# Designing a minibinder against a Paenibacillus HEPN domain-containing protein

The target, a HEPN domain-containing protein from Paenibacillus: MRYSEATKLLLKKSEGSFQSAKTDIENQIYDRAVSSLYYSAFQAVTAYMLHKEIRSKSHTQVRSFVNNELIRPGLISIELGKMYNKLMDMRSDADYSDTVTFTKDQVERLFEKVREFNLSIRNII

The starting binder: SKEERIREFFKRLVKLLEDDEYLREQIARHERGELSPEEAKELSDAVFSKANMFLGKFFDDDSPLEDEEDAHKLLVKVADNQNYGGFEELANAN

Here is the predicted structure of the unmutated complex.
């Protein structure tokens, strides 16, 4: 088996969050879809970190890991890294902003980028 | 031109780092040789994270990917070298 059981559980949670985002988009609940997409990507990175025996669960520490250990050395493309950083900001807006909304087009593009991001993570585990 | 856009990015990055009280002070300590290897790595990671997040905002979705990629390579080089005066050199390149 290539992964520990804990790593497999986090990857399963990431896929669950991704499927939740798909359902939210189908139901036109775009704020919730953005949050679900963020958690999908966050859980994929956390699974990778756990696979490397790195124990961090704070959003800030995971973002630092993405920037310094995935993007900086070229393990993940600049474009996908840019998506992760933007998605973290969008999640904050989705959860807490009274005025920010998201369009269907924005969220559907983000959905496809998160699919690519999660695949890129799985490919380097 | 690409060169002018990249130069402008680094001009804005230098300003962004100067306006960050914590990073400005840590860079000054680094320049005086006052950081341990662990502190120097933490500084490099913090500088790169802030700079790379700004890179993605400066080169928005309508910007040529080549511009962002070329700026990123230069950013990585300066951050890995831990000689942060390199950002100002890039900002002022002819």
């Amino acid at each position: 088996m290539r992964y520990s059981e804990a790593t497999k559980l986090l990857l399963k949670k990431s896929e669950g969050s991704f499927q939740s985002a798909k359902t939210d988009i189908e139901n036109q609940i775009y704020d919730r879809a953005v949050s679900s997409l963020y958690y999908s990507a966050f859980q994929a990175v956390t699974a990778y970190m756990l696979h490397k025996e790195i124990r961090s669960k704070s959003h800030t520490q995971v973002r630092s890991f993405v920037n310094n250990e995935l993007i900086r050395p070229g393990l993940i493309s600049i474009e996908l890294g840019k998506m992760y950083n933007k998605l973290m900001d969008m999640r904050s807006d989705a959860d807490y902003s009274d005025t920010v909304t998201f369009t269907k087009d924005q969220v559907e593009r983000l959905f496809e980028k998160v699919r690519e991001f999660n695949l890129s993570i799985r490919n380097i585990i | 031109s690409k060169e002018e856009r990249i130069r402008e990015f680094f001009k804005r990055l230098v300003k962004l780092l100067e306006d960050d009280e914590y990073l400005r002070e840590q860079i000054a300590r680094h320049e005086r040789g006052e950081l341990s290897p662990e502190e120097a790595k933490e500084l490099s990671d913090a500088v790169f994270s802030k700079a790379n997040m700004f890179l993605g905002k400066f080169f928005d979705d309508d910007s040529p990917l080549e511009d962002e990629e070329d700026a990123h390579k230069l950013l990585v080089k300066v951050a890995d070298n831990q000689n942060y005066g390199g950002f100002e050199e890039l900002a002022n390149a002819n």

All structures and binding effects described here are computed rather than measured.

## 1. S49R

From what the model says, S49R likely diminishes binding severely. The binder's S49, on helix 3, forms a hydrogen bond with the target's N68, but with arginine here the model cannot place the binder reliably. A long, positive side chain may be both crowded and repelled so near the target's R63. The starting design remains the current lead.

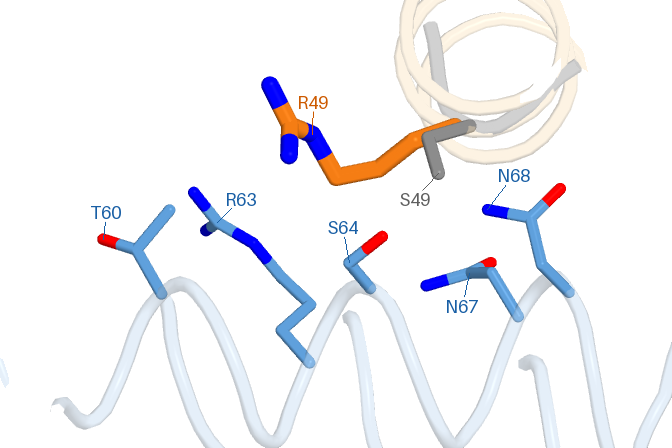
S49R near the target's R63, S64, N67 and N68, with the old side chain in gray, the new one in orange and target residues in blue. Here and below, any dashes link polar atoms that lie close in one sampled model; the text follows the consensus of the predictions, so the two can differ.

## 2. K41A + S49A

The K41A + S49A mutant should bind less avidly than the current lead. On the binder's helix 3, A41 gives up the lysine's marginal contact with the target's E69. A49 has no hydroxyl to hydrogen-bond with the target's N68, and only grazes that residue and N67. The lost bond is a plausible cause, though the two changes are not tested separately.

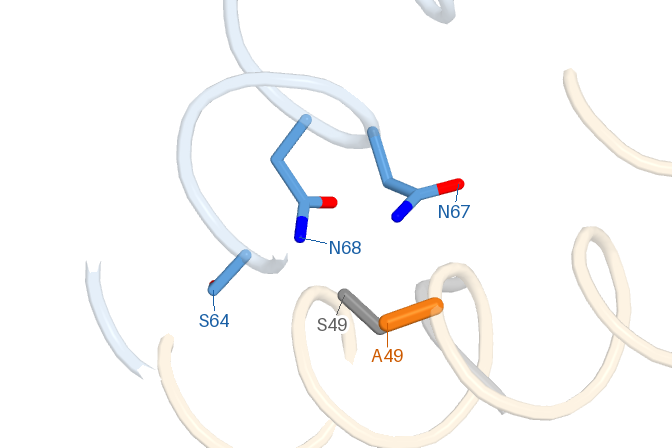
S49A beside the target's S64, N67 and N68.

## 3. S49D

For S49D, predicted binding moves upward. In place of serine's hydrogen bond to the target's N68, aspartate forms a salt bridge with R63, hydrogen-bonds to N67 and rests against S64. A short, negative side chain appears to complement this polar, positive patch, which would also account for the result with arginine. This variant becomes the current lead.

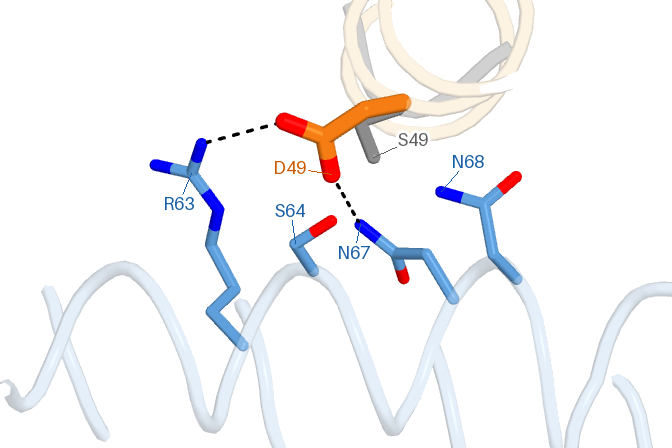
S49D among the target's R63, S64, N67 and N68.

## 4. N52F

The N52F variant shows improved binding in the prediction. The binder's N52, on helix 3, offers a hydrogen bond to the target's N67, whereas phenylalanine packs against N67, I71, I78 and G81. Glycine's lack of a side chain leaves room for a ring, and the isoleucines provide a nonpolar surface. Burying that surface probably outweighs losing both the hydrogen bond and the contact between the binder's H72 and the target's I71. N52F joins S49D in the current lead.

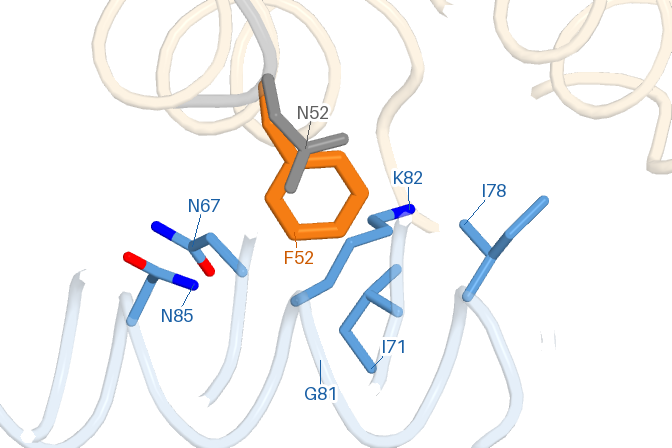
N52F facing the target's N67, I71, I78 and G81.

## 5. F48I + D49K

According to the model, F48I + D49K likely weakens binding drastically. In the current lead, F48 on helix 3 lies against the target's N67, N68 and R72, while D49 engages S64 and N67. The variant has no dependable bound arrangement. Lysine at binder position 49 echoes the earlier arginine, suggesting that positive charge is unwelcome, but removing the ring at 48 may also contribute.

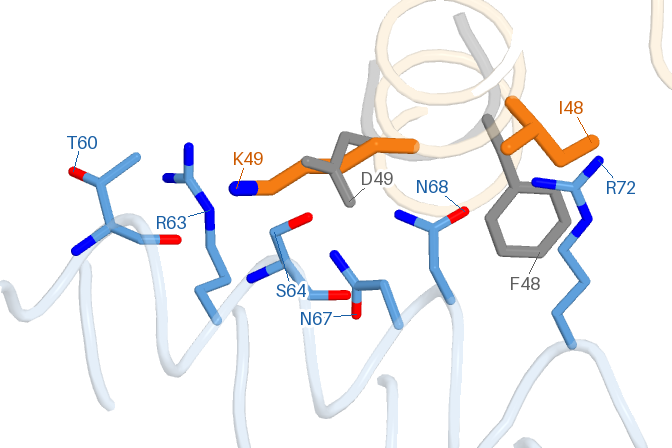
F48I + D49K laid onto the earlier design's pose, near the target's R63, N67, N68 and R72.

## 6. M53I + H72F

The M53I + H72F mutant should bind more avidly than the current lead. On the binder's helix 3, I53 packs against the target's R63 as methionine does. On helix 4, histidine reaches only the target's I78, while phenylalanine also restores contact with I71. A second nonpolar ring on these isoleucines is an attractive explanation, but neither change is tested alone. Both are carried forward.

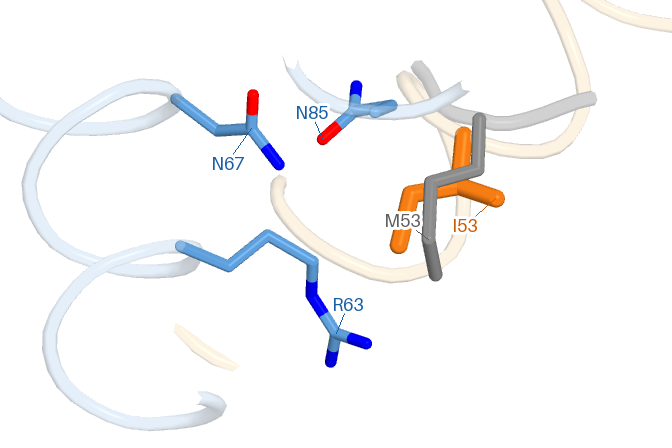
M53I near the target's R63, N67 and N85.

## 7. F52V

For F52V, predicted binding moves downward. Valine still touches the target's N67 but falls short of I71, I78 and G81. Contacts shift elsewhere too, with new salt bridges from the binder's K57 and D61 to the target's D89 and K86, and a lost one from the binder's K41 to the target's E69. Nonpolar character alone seems insufficient at position 52 if the side chain cannot span the patch.

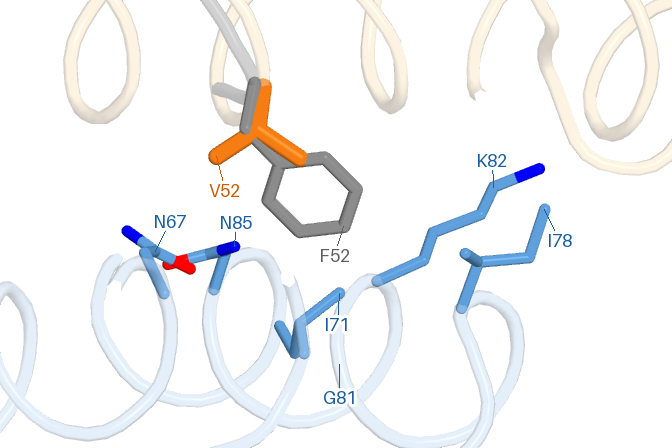
F52V opposite the target's N67, I71, I78 and G81.

## 8. D45E + D49P

The D45E + D49P variant shows reduced binding in the model. On the binder's helix 3, E45 keeps aspartate's contacts with the target's N68 but loses the salt bridge to R72. P49 packs against the target's N67 and N68, giving up the salt bridge to R63 and the hydrogen bond to N67. Proline also lacks the backbone NH that helps hold a helix together. Any of these losses could contribute.

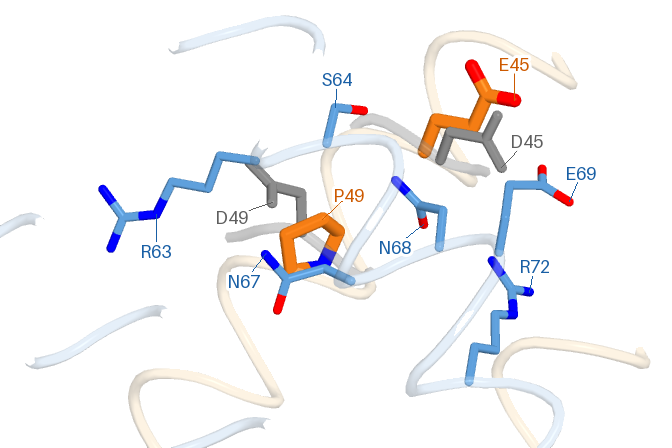
D45E + D49P alongside the target's R63, N67, N68 and R72.

## 9. F48L

The model suggests that F48L diminishes binding. Leucine touches the same target residues as phenylalanine, N67, N68 and R72, and only minor packing shifts occur elsewhere, so the contacts do not readily explain the decline. A flat aromatic face may simply lie against amide and guanidinium groups better than a branched chain does.

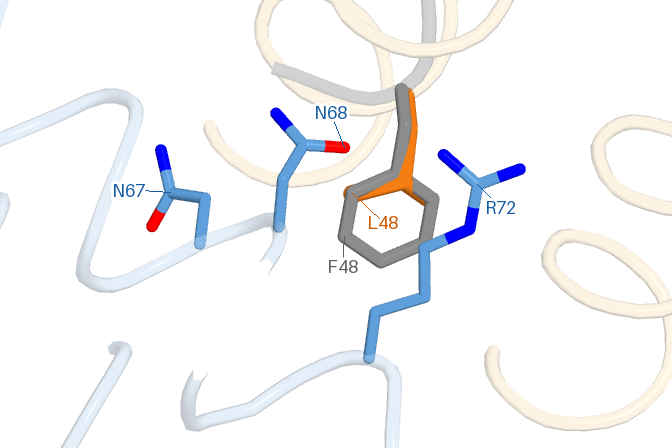
F48L against the target's N67, N68 and R72.

## 10. I53T + K57N

The I53T + K57N mutant should bind less tightly than the current lead. On the binder's helix 3, T53 trades packing against the target's R63 for a hydrogen bond to N85, and N57 loses the lysine's faint contact with the target's D89. An exposed hydrogen bond competes with water and may be a poor exchange for nonpolar packing, although either change could be responsible.

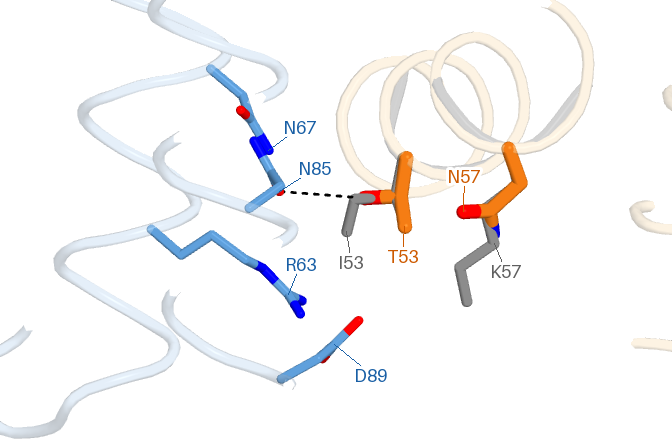
I53T + K57N near the target's R63, N85 and D89.

## 11. D45L

For D45L, predicted binding stays about level. Leucine retains the packing and backbone hydrogen bond with the target's N68. It loses the salt bridge to the target's R72, and the binder's K41 loses its bridge to the target's E69, but aspartate's like-charge encounter with that same glutamate also disappears. These effects may roughly cancel. The current lead keeps D45.

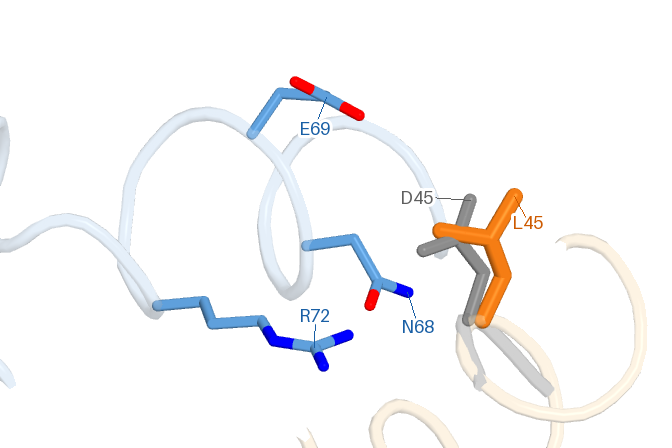
D45L beside the target's N68, E69 and R72.

## 12. F48M + E69L

The F48M + E69L variant shows reduced binding in the prediction. The binder's M48 holds on to the target's N68 and R72 but no longer reaches N67, and the neighbouring D49 loses its salt bridge to the target's R63. On the binder's helix 4, L69 packs against the target's I78, which glutamate only brushes. The result fits a preference for a ring at position 48, without isolating it.

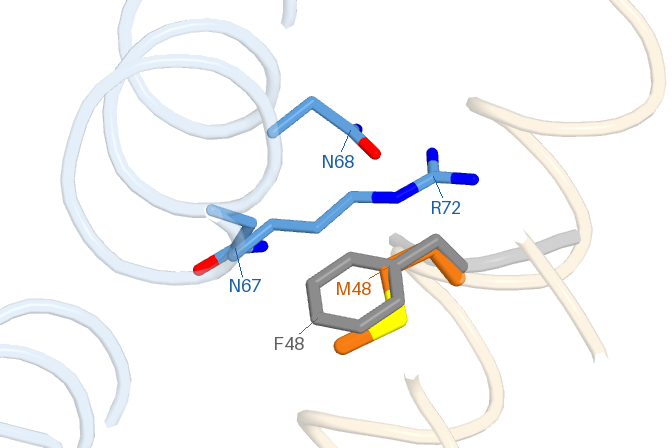
F48M near the target's N67, N68 and R72.

## 13. F59M

From what the model says, F59M likely has little effect on binding. This binder loop residue hydrogen-bonds to the target's K82 through its backbone, which methionine does equally well, so the side chain probably matters little. Added contacts from the binder's I53 and K57 to the target's N85 and D89 bring no evident benefit, and F59 stays.

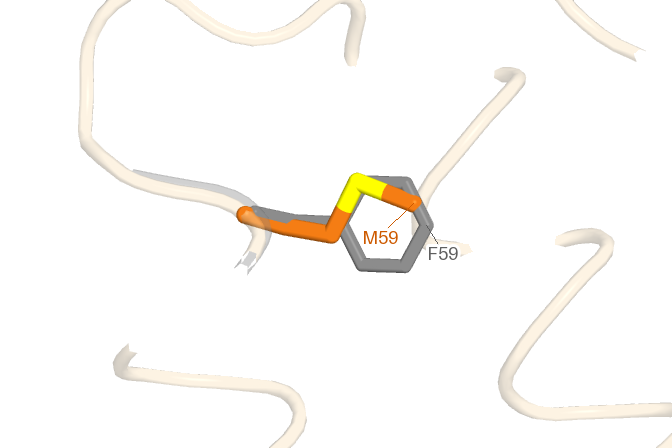
F59M, with no target residue close enough to be drawn.

## 14. F52W

The F52W mutant should bind less avidly than the current lead. Tryptophan keeps phenylalanine's contacts with the target's N67, I71, I78 and G81, and adds packing on K82 and a hydrogen bond to N67. However, the binder's D49 loses its salt bridge to the target's R63, and the binder's E68 stops packing against the target's K82. The larger ring may overfill the site and nudge its neighbours out of place.

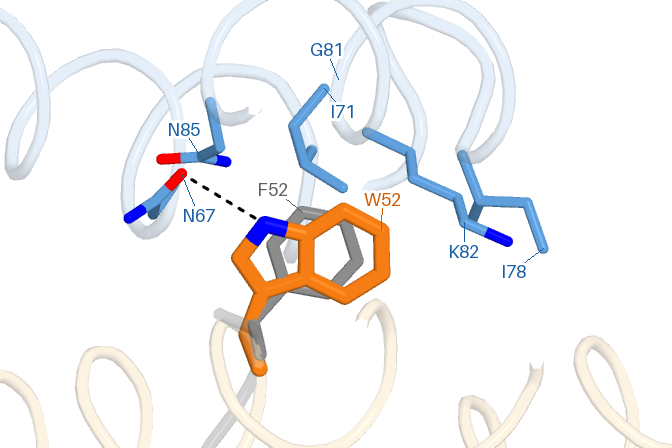
F52W facing the target's N67, I71, I78, G81 and K82.

## 15. F52S

For F52S, predicted binding declines. Like valine, serine reaches only the target's N67, leaving I71, I78 and G81 without this partner. The binder's K57 and D61 again gain salt bridges to the target's D89 and K86, and again these do not compensate. Taken together, the variants at position 52 suggest a site sized for phenylalanine.

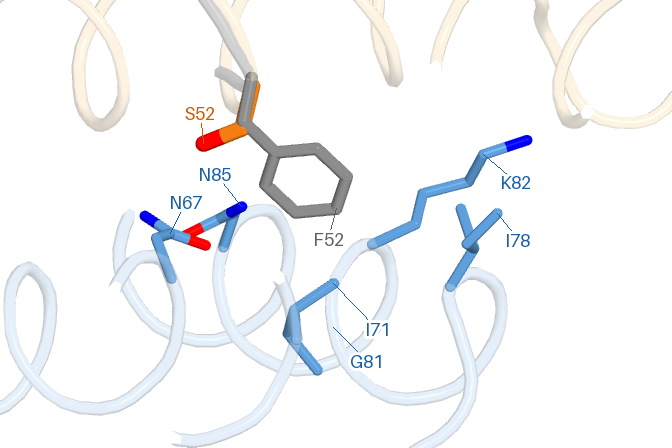
F52S opposite the target's N67, I71, I78 and G81.

## 16. K41R

The K41R variant shows essentially unchanged binding in the model. In the current lead, the binder's K41 forms a salt bridge with the target's E69, while arginine makes no lasting contact. The binder's I53 picks up packing on the target's N85. The salt bridge probably contributes little, as is common for exposed charge pairs at an interface's edge. K41 is retained.

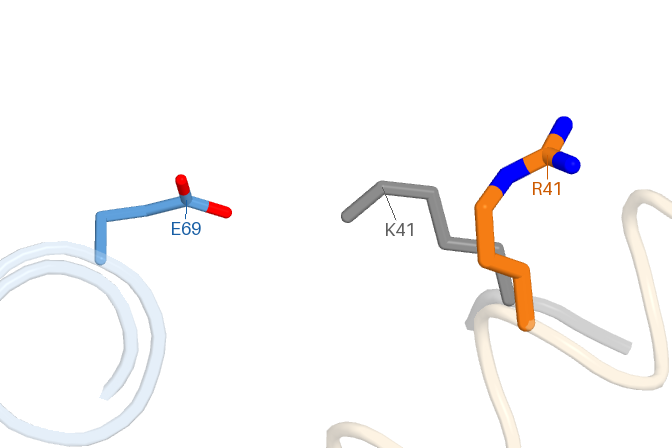
K41R near the target's E69.

## 17. L65S

The model indicates that L65S likely leaves binding much as it is. Neither leucine nor serine at this position on the binder's helix 4 consistently touches the target. The nearby binder residue E68 loses its packing on the target's I78, apparently at little cost. The current lead keeps L65.

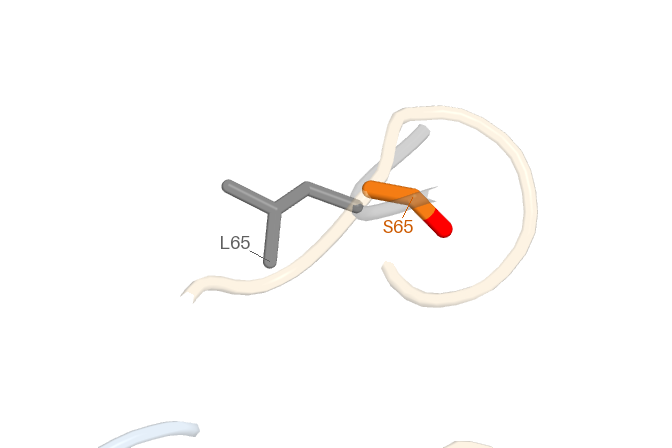
L65S, with no target residue near enough to be shown.

## 18. G56W

The G56W mutant should bind more weakly than the current lead. Glycine on the binder's helix 3 only skims the target's K82, whereas tryptophan packs against K82, N85, K86 and D89. Meanwhile, the binder's D49 loses its salt bridge to the target's R63, and the binder's E68 leaves the target's I78. Bulk on this polar surface may disturb more useful contacts than it creates.

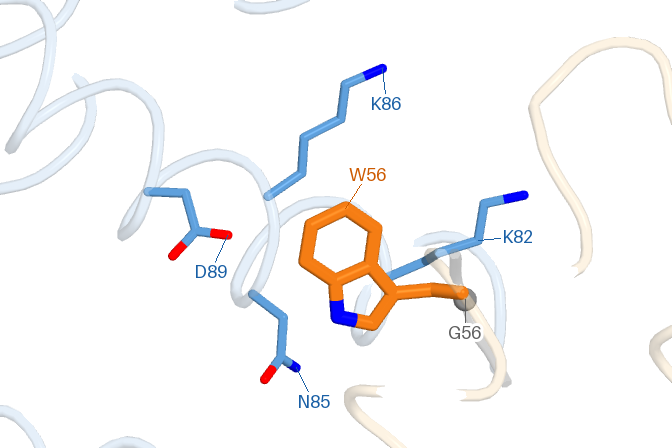
G56W against the target's K82, N85, K86 and D89.

## 19. F48N + G56Y

For F48N + G56Y, predicted binding falls steeply. The binder's N48 replaces the ring's broad packing with a hydrogen bond to the target's N68. Y56 hydrogen-bonds to the target's N67 and packs against G81, K82 and N85. The binder's S44 and D45 both lose their bonds to the target's R72, and its F52 shifts from the target's I71 toward R72. Removing one ring while wedging in another seems to unseat helix 3, though the share of each change is unknown.

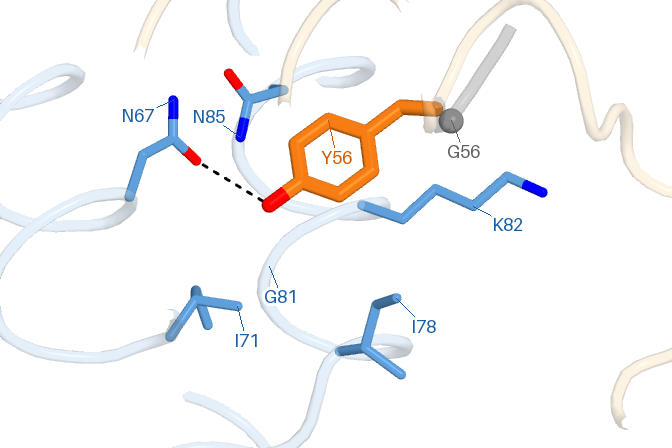
G56Y near the target's N67, G81, K82 and N85.

## The resulting design and what the target favors

The best design carries S49D + N52F + M53I + H72F. It is predicted to bind far better than the starting binder, with a confidently modelled interface.

Its sequence: SKEERIREFFKRLVKLLEDDEYLREQIARHERGELSPEEAKELSDAVFDKAFIFLGKFFDDDSPLEDEEDAFKLLVKVADNQNYGGFEELANAN

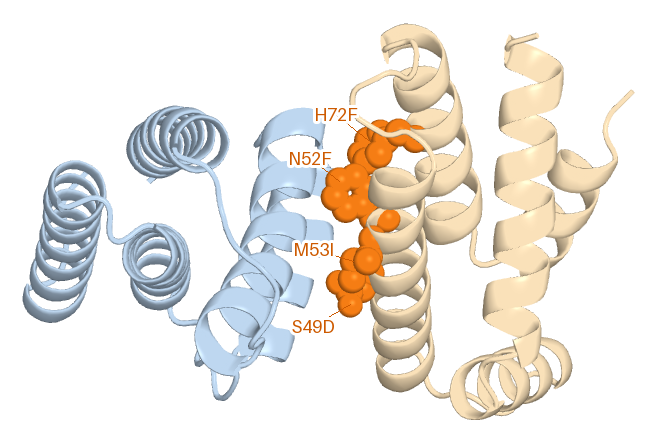
The whole final complex, with the target in pale blue, the binder in pale orange and side chains that differ from the start as orange spheres.

The predictions favor three central side chains on the binder's helix 3. Position 48 suits phenylalanine, lying across the target's N67, N68 and R72. Position 49 suits aspartate, paired with the target's R63 and N67. Position 52 suits phenylalanine, covering the target's I71, I78 and G81. Nonpolar I53 and F72 extend the binder's packing, although their predicted benefit is seen only as a pair.

Around this core, the binder's S44, D45, V76, A79 and D80 surround the target's R72, while its E68 and the backbone of F59 engage the target's K82. Most of these contacts are not probed individually. Binder positions 41, 45, 59 and 65 each tolerate a substitution with little predicted effect.

The predictions argue against positive charge at binder position 49, loss of the ring at 48, smaller or larger side chains than phenylalanine at 52, and bulky aromatics at 56. They favor a close fit at the central positions over extra contacts at the margins.